The target is the GrdX protein from Bacillota: MIISNNKLVNENLSTHVEVLFSEMTLLETMEKARDLIHKGYILLTHPLSGSIKPNDTPYKSIALEKRLGPVDFQSMEIMEQSIARTRSLLEQRAVPDWPEECLEDFRAIDLDLIRNALRI

The starting design is a 68-residue minibinder: NPVLAISGKEDLNFVVYAQQLNGKKFEVVVYKNGKEAVSFEFEADSEDDLDEKADEIADKAVELLKKQ

Modelled complex:
């Protein structure tokens, strides 16, 4: 399963895996992934993969897998640290108002990174 | 991995991301028109150093994009 705010991920990968797509902020996407971890999902990808400055791009895709059992503590720790870092950076500087051509590139980068991480 | 978005440099809009390969070597990938256009290796002492050299990275990206 992929949770994403990137329309290219929904358009290109929804035939290969379940995609939970919504027009949501970077932080809202990460918070929904955290909610899934509380429901017994585990992280397949690092939420900050492919970026040192998570506040440069508005797009985020996170892959998770459902497991039966207790909440995965490692996934929760990684997710909470990732949210905290992202929130801190956004409080310092919002995502820049990029021209559409750059937004197109950010969407393509996000798609390529998640596709490569999942080998699909 | 630093992401460098360049808008308006010599009328070009592109996004660059870098991924550490090993040691001080980074692979720099340039996206333009929604796809990977060019890539090159770049040496930096750290991710912070890579960020400080953003103009040098952007100049290399422009050079390579013009050679296509």
């Amino acid at each position: 399963m992929i949770i994403s705010n990137n329309k290219l991920v929904n358009e290109n990968l929804s035939t290969h895996v379940e995609v939970l797509f919504s027009e949501m902020t970077l932080l809202e996407t990460m918070e929904k992934a955290r909610d899934l971890i509380h429901k017994g999902y585990i992280l397949l990808t690092h939420p900050l993969s492919g970026s040192i400055k998570p506040n440069d791009t508005p797009y985020k895709s996170i892959a998770l897998e459902k497991r039966l059992g207790p909440v995965d503590f490692q996934s929760m720790e990684i997710m909470e640290q990732s949210i905290a870092r992202t929130r801190s950076l956004l409080e310092q500087r919002a995502v820049p108002d990029w021209p559409e051509e750059c937004l197109e590139d950010f969407r393509a980068i996000d798609l390529d990174l998640i596709r490569n991480a999942l080998r699909i | 991995n630093p992401v460098l978005a360049i808008s308006g440099k010599e009328d070009l809009n592109f996004v660059v991301y870098a991924q550490q390969l090993n040691g001080k070597k980074f692979e720099v990938v340039v996206y333009k028109n929604g796809k990977e256009a060019v890539s090159f290796e770049f040496e930096a002492d750290s991710e912070d150093d890579l960020d400080e050299k953003a103009d040098e990275i952007a100049d290399k990206a422009v050079e390579l994009l013009k050679k296509q």

The site on GrdX has a helical part, where hydrophobic Phe106, Ile109 and Leu113 lie among acidic Glu101, Asp105 and Asp112. One loop contributes Trp98 and Pro99, and another the stretch from Ser49 to Lys53. The binder meets this surface with three strands, a loop and part of a helix.

All structures and outcomes here are computed rather than measured, and each effect comes from comparing predicted interfaces. Every round mutates the best design so far, called the reference.

## Round 1: V15R+D51Y

Val15, on the binder's second strand, rests against target Cys102, Asp105, Phe106 and Ile109. Asp51, on the binder's helix, grazes target Lys53. Predicted affinity is far lower with the two mutations, and the starting design remains the reference. No reliable binding pose emerges. Arginine may be too long and polar for the valine's niche, though the tyrosine could share the blame.

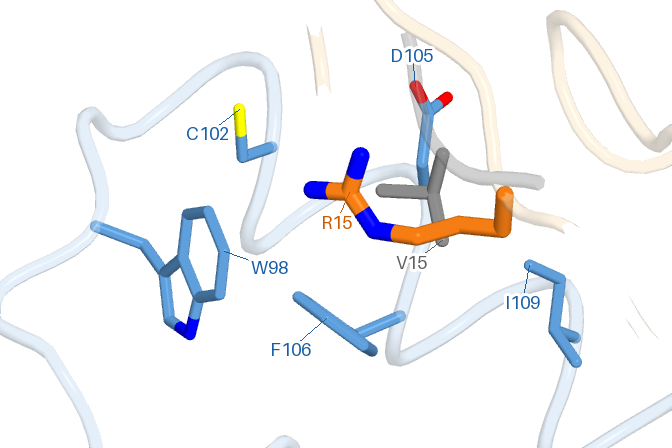
V15R, with the old side chain in gray, the new one in orange, and target Trp98, Cys102, Asp105, Phe106 and Ile109 in blue. These views use one predicted model apiece and draw its polar contacts as dashes; the discussion ignores those that don't recur across predictions.

## Round 2: P2Y+D51E

Pro2, on the binder's first strand, lies against target Ile52, while binder Asp51 only just reaches target Lys53. The pair comes out ahead in the prediction and becomes the reference. Glu51 forms a salt bridge with Lys53, whereas Tyr2 has no consistent partner. Glutamate's extra methylene probably brings the charges within range, although neither mutation is tested alone.

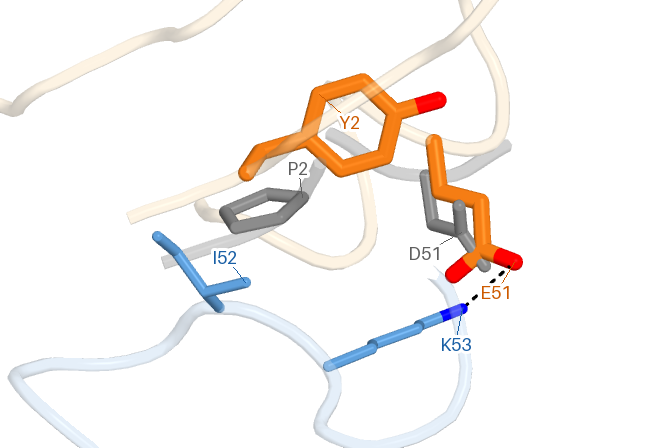
P2Y and D51E with target Ile52 and Lys53.

## Round 3: I6V

Ile6, on the binder's first strand, makes only marginal contact with target Cys102. Predicted affinity is essentially unchanged, and the reference keeps isoleucine. Val6 is just as peripheral, which suggests that the deleted methyl group contributes little to recognition.

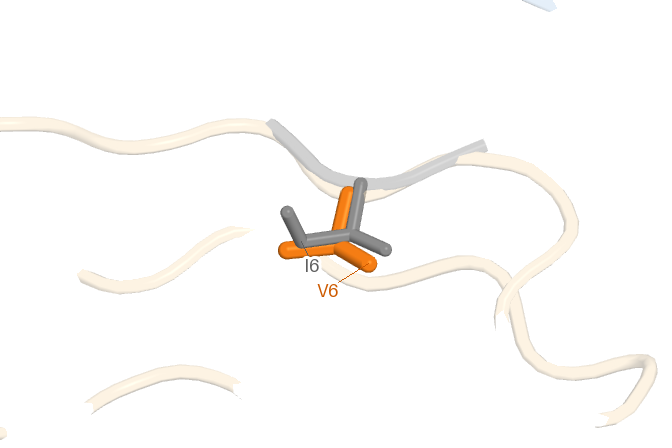
I6V, with no target residue near enough to be drawn.

## Round 4: V3I+E47D

In the reference, first-strand Val3 touches target Ile52 and Phe106, and Glu47 on the binder's helix brushes target Ser51. The double mutant has higher predicted affinity, and both mutations are carried forward. Ile3 keeps the contact with Phe106, while target Ile52 is now met by binder Asp47 and Tyr2. Better packing around that loop residue is a plausible cause, but the credit cannot be divided between the mutations.

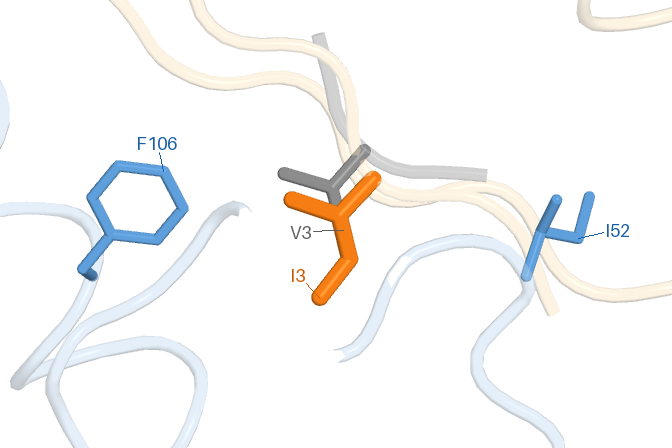
V3I with target Ile52 and Phe106.

## Round 5: S7G+Y31W

Ser7, on the binder's first strand, contacts target Pro99. Tyr31, on the third, lies across target Asp105, Ala108, Ile109 and Asp112 and hydrogen-bonds to the last of these. This variant comes out far behind in the prediction and is dropped. It cannot be placed on the target with confidence. Tryptophan adds bulk and lacks the tyrosine hydroxyl, and glycine tends to loosen a strand, so either could be responsible.

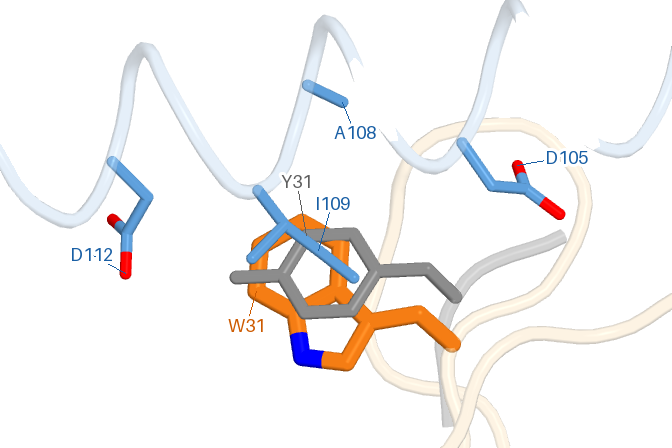
Y31W with target Asp105, Ala108, Ile109 and Asp112.

## Round 6: I6L

Binder Ile6 still sits at the edge of contact with target Cys102. Leucine lowers predicted affinity and is not kept. It grazes the same cysteine, and binder Glu36 is no longer close to the like charge of target Asp112, which should if anything help. The contacts therefore do not explain the loss. Since valine is tolerated, the strand may prefer a β-branched residue here.

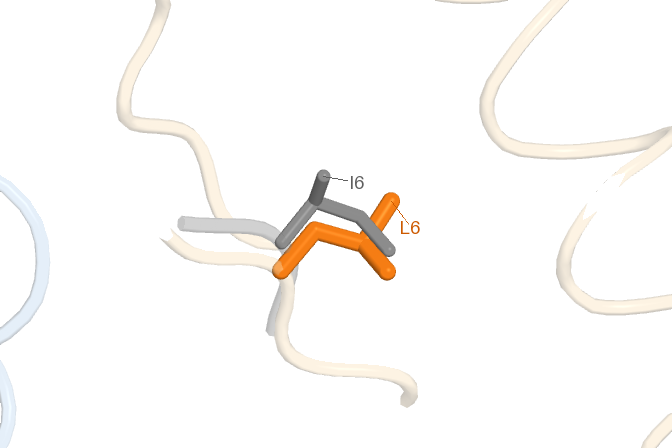
I6L, with no target residue within drawing range.

## Round 7: D47Q

Asp47, on the binder's helix, leans on target Ile52. The glutamine variant comes out behind in the prediction, so aspartate stays. Gln47 still touches Ile52, leaving no lost contact to account for the result. The position may favor a short side chain, a reading consistent with the earlier replacement of glutamate, or the negative charge may matter.

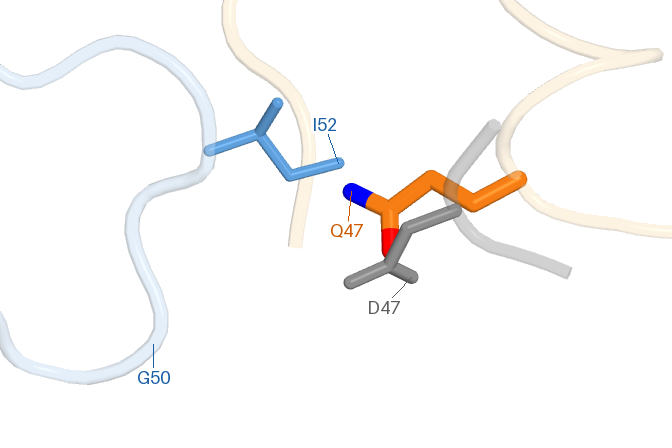
D47Q with target Gly50 and Ile52.

## Round 8: Y17L

Tyr17, on the binder's second strand, spans target Ile109 and Leu113. With leucine, predicted affinity is far higher, and this design becomes the reference. Leu17 touches only Ile109, but the interface adjusts elsewhere. Binder Ile3 now also reaches Ile109, binder Lys32 forms a salt bridge with target Glu101, and binder Glu36 is no longer near target Asp112. The smaller aliphatic side chain seems to let the whole sheet settle better against the target helix.

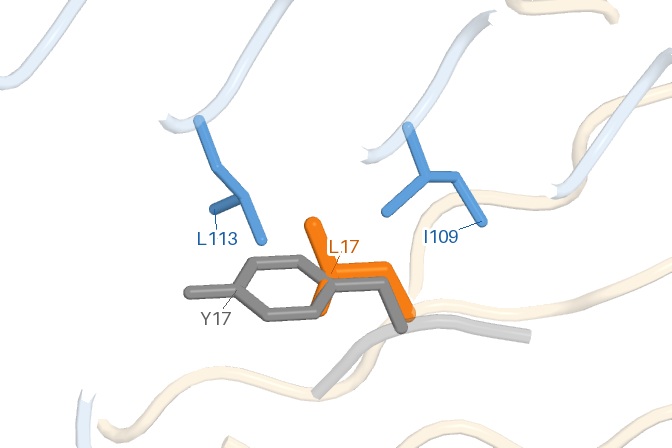
Y17L with target Ile109 and Leu113.

## Round 9: L17F

The binder's new Leu17 has target Ile109 as its partner. Phenylalanine puts the design far behind in the prediction, and leucine is retained. Phe17 touches both Ile109 and target Leu113, as tyrosine does. Because phenylalanine has no hydroxyl, the likely liability in both cases is the bulky, rigid ring. Touching more of the target need not mean fitting it better.

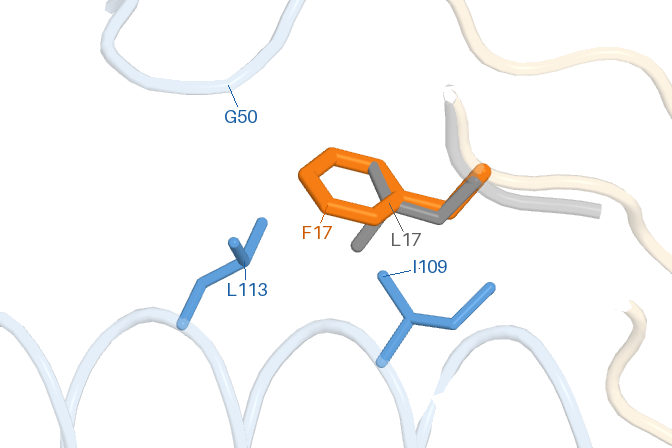
L17F with target Gly50, Ile109 and Leu113.

## Round 10: N1Q

Asn1 opens the binder's first strand, hydrogen-bonding to the backbone of target Ser49 and pairing its own backbone with target Gly50 and Ile52. The variant is level with the reference in the prediction and is not adopted. Gln1 preserves the backbone pairing and trades the Ser49 bond for contact with target Ser51, while binder Glu51 adds packing against target Lys53. The main chain probably matters more here than the choice of amide.

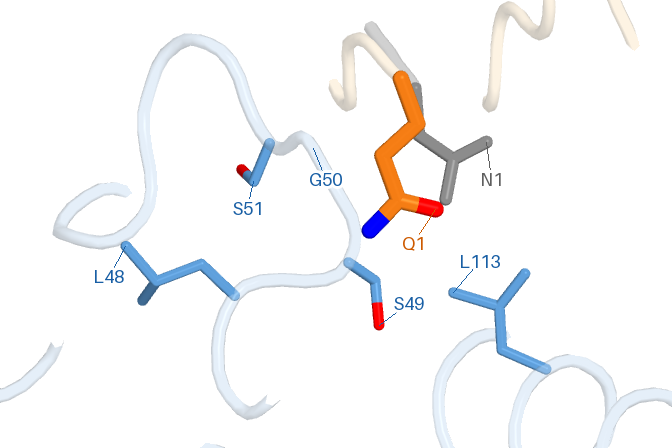
N1Q with target Leu48, Ser49, Gly50, Ser51 and Leu113.

## Round 11: N33H+G34N

Asn33 and Gly34, in the loop after the binder's third strand, both hydrogen-bond through their backbones to target Asp105. Predicted affinity is much lower, and the reference stands. The variant has no dependable pose. Backbone bonds rely on loop shape, and glycine and asparagine both suit unusual turn geometries, so one or both replacements may distort the loop.

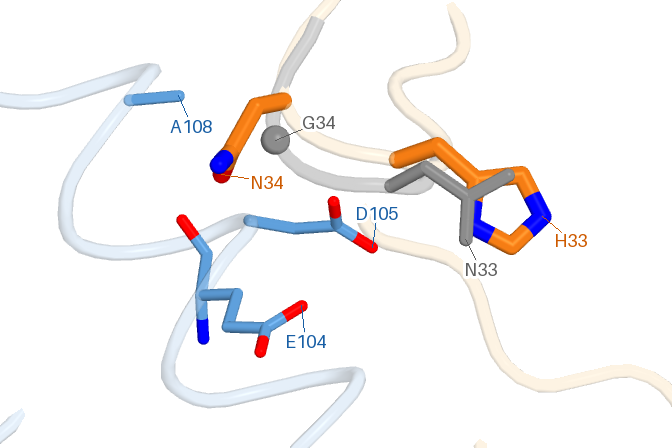
N33H and G34N with target Glu104, Asp105 and Ala108.

## Round 12: I6F+L17R

Binder Ile6 skims target Cys102, and binder Leu17 sits against target Ile109. Together the mutations come out far behind in the prediction and are discarded. Phe6 remains marginal, while Arg17 extends across Ile109 and target Leu113. Binder Asn1 loses its hydrogen bonds to the target loop and merely touches target Gly50 and Leu113. A large residue at position 17 may again disturb the seating of the sheet, though losing β-branching at position 6 could contribute.

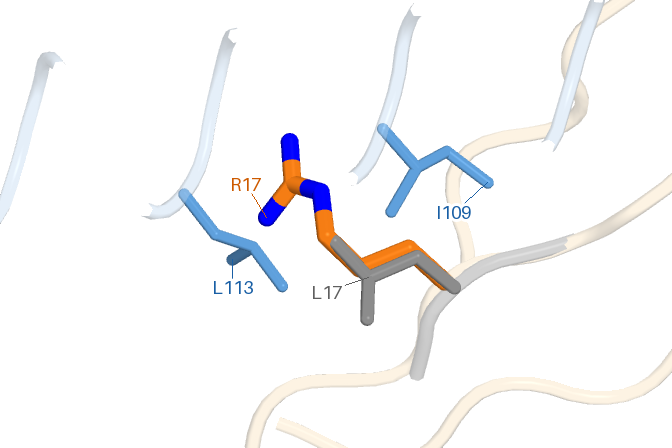
L17R with target Ile109 and Leu113.

## Round 13: V15A+V16F

Binder Val15 nestles among target Cys102, Asp105, Phe106 and Ile109, with a backbone hydrogen bond to Asp105. Its neighbor Val16 scarcely reaches Ile109. Predicted affinity holds about steady, and the reference is unchanged.

Ala15 keeps the hydrogen bond and the contacts with Asp105 and Phe106, and Phe16 stays peripheral. Binder Leu4 gains target Asp56 and Trp98, and binder Ala5 gains Cys102. In exchange, binder Asn13 leaves target Pro99 and binder Lys32 loses its salt bridge. These gains and losses appear to cancel.

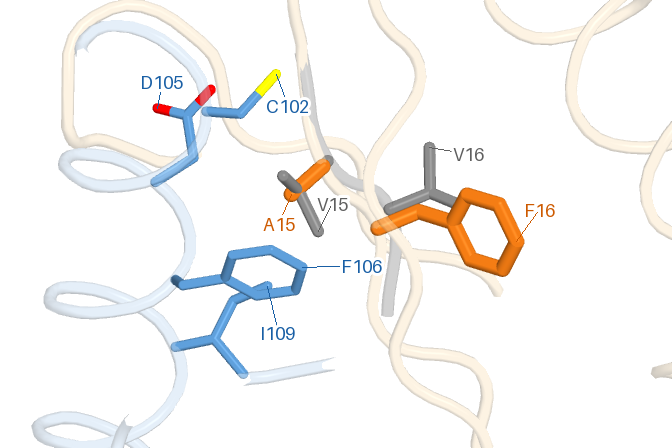
V15A and V16F with target Cys102, Asp105, Phe106 and Ile109.

## Round 14: A5W+V15Y

Ala5, on the binder's first strand, contacts target Trp98 and Phe106, and binder Val15 meets Phe106 and its helical neighbors. The variant has far lower predicted affinity and is set aside. No trustworthy arrangement of the complex is found. Small residues already reach the target from both positions, so two aromatic rings probably overfill the space.

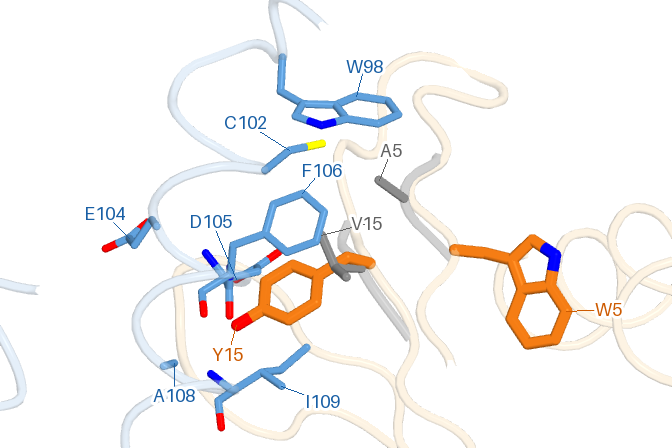
A5W and V15Y, laid onto the earlier design's pose, with target residues including Trp98, Cys102, Asp105, Phe106 and Ile109.

## Round 15: A5S+V15R

The same binder positions change again: Ala5, against target Trp98 and Phe106, and Val15, against the target helix. In the prediction this pair falls far behind, and neither mutation is kept. Its pose is too uncertain for contacts to be read. Arg15 has now accompanied a large loss with two different partners, which casts suspicion on it, although a serine hydroxyl may also suit the aromatic patch poorly.

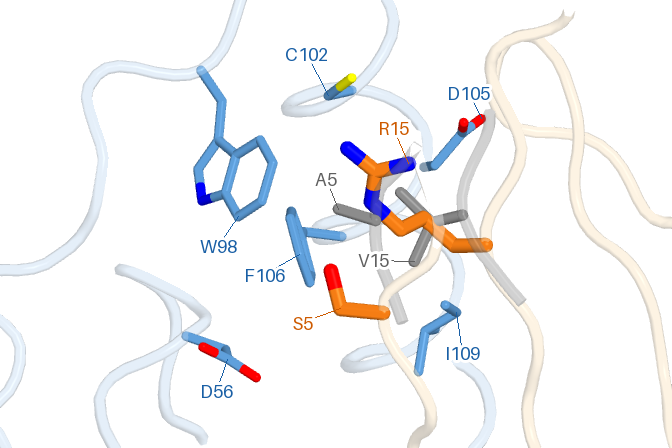
A5S and V15R with target Asp56, Trp98, Cys102, Asp105, Phe106 and Ile109.

## Round 16: V15M+K32R

Binder Val15 occupies its niche beside target Phe106, and Lys32 on the binder's third strand pairs with target Glu101. The result is much lower predicted affinity, leaving the reference in place. The variant does not dock convincingly. Arginine preserves the charge at position 32, so methionine is the likelier cause, though it is not isolated. If so, hydrophobicity is not enough at position 15, and the side chain must also be short.

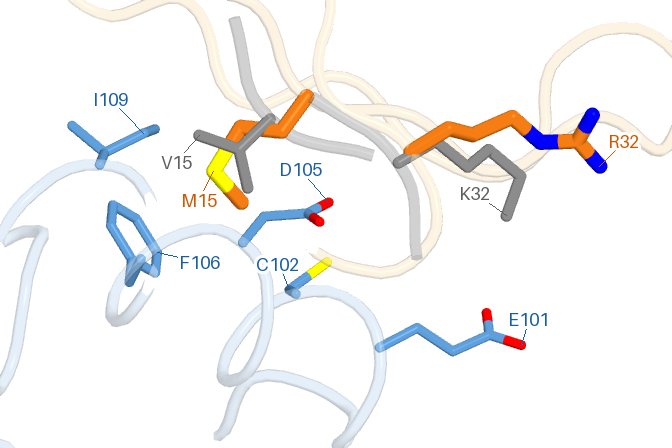
V15M and K32R with target Glu101, Cys102, Asp105, Phe106 and Ile109.

## Round 17: N13L+E51M

Asn13, on the binder's second strand, touches target Pro99 and hydrogen-bonds to target Glu101. Binder Glu51 holds the salt bridge to target Lys53. The mutant comes out far behind in the prediction and is not carried forward. No well-defined pose is available to inspect. Neither nonpolar replacement can make its predecessor's polar interaction, which plausibly accounts for the loss, in unknown shares.

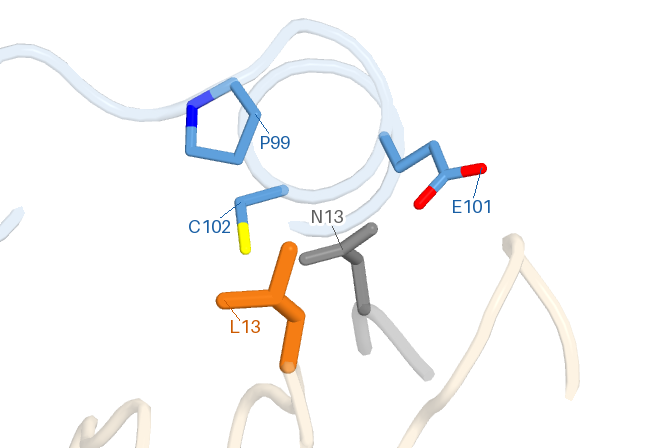
N13L with target Pro99, Glu101 and Cys102.

## Round 18: Y2W+E51D

Binder Tyr2 rests on target Ile52, and binder Glu51 pairs with target Lys53. The prediction shows little difference, so the reference is retained. Trp2 finds no lasting contact, but Asp51 makes the salt bridge. Aspartate can thus reach Lys53 in this background, which suggests that the advantage of length proposed in round 2 depends, at most, on the surrounding residues.

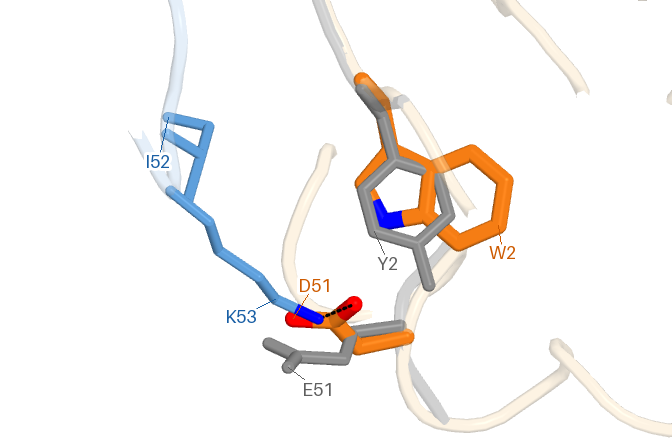
Y2W and E51D with target Ile52 and Lys53.

## The resulting design

The best design overall is the reference from round 8, which carries P2Y+V3I+Y17L+E47D+D51E. Its predicted affinity is far higher than that of the starting design, and its interface is modelled with confidence.

Its sequence is: NYILAISGKEDLNFVVLAQQLNGKKFEVVVYKNGKEAVSFEFEADSDDDLEEKADEIADKAVELLKKQ

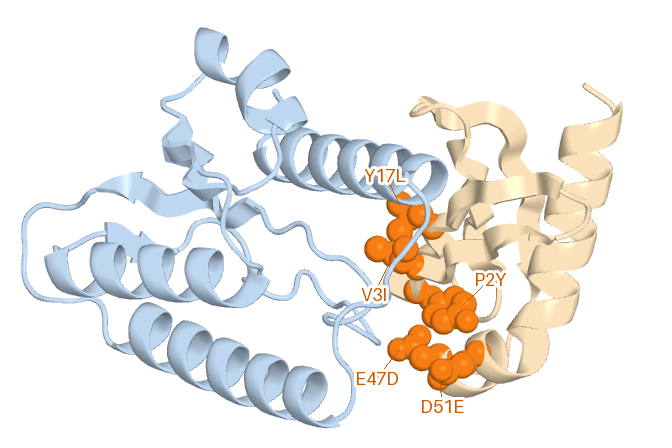
The whole final complex, with the target in pale blue, the binder in pale orange and the side chains that differ from the start as orange spheres.

## What GrdX wants from a binder

The predictions favor compact aliphatic side chains over the target's hydrophobic patch of Trp98, Phe106 and Ile109. Binder Ile3, Ala5, Val15 and Leu17 supply them. The evidence is clearest at position 17, where single mutations put leucine far ahead of tyrosine and phenylalanine. At position 15 a variant with alanine holds level, whereas all those with arginine, tyrosine or methionine fall far behind, though each carries a second mutation.

Around this core, the favored design answers the target's charges with polar groups. Binder Asn13 and Lys32 engage target Glu101, binder Tyr31 bonds to target Asp112, and the backbone at binder positions 15, 33 and 34 holds target Asp105. An acid at binder position 51, either glutamate or aspartate, pairs with target Lys53. Next to that lysine, target Ile52 is held by the backbone of binder residue 1 and by packing from Tyr2 and Asp47, where aspartate is preferred to glutamine.

The predictions argue against aromatic rings at binder position 17 and leucine at position 6. On the weaker evidence of paired mutations, they also discourage large side chains at positions 5 and 15, replacing Ser7 and Tyr31, altering the Asn33–Gly34 loop, and exchanging the polar partners of target Glu101 and Lys53 for nonpolar ones.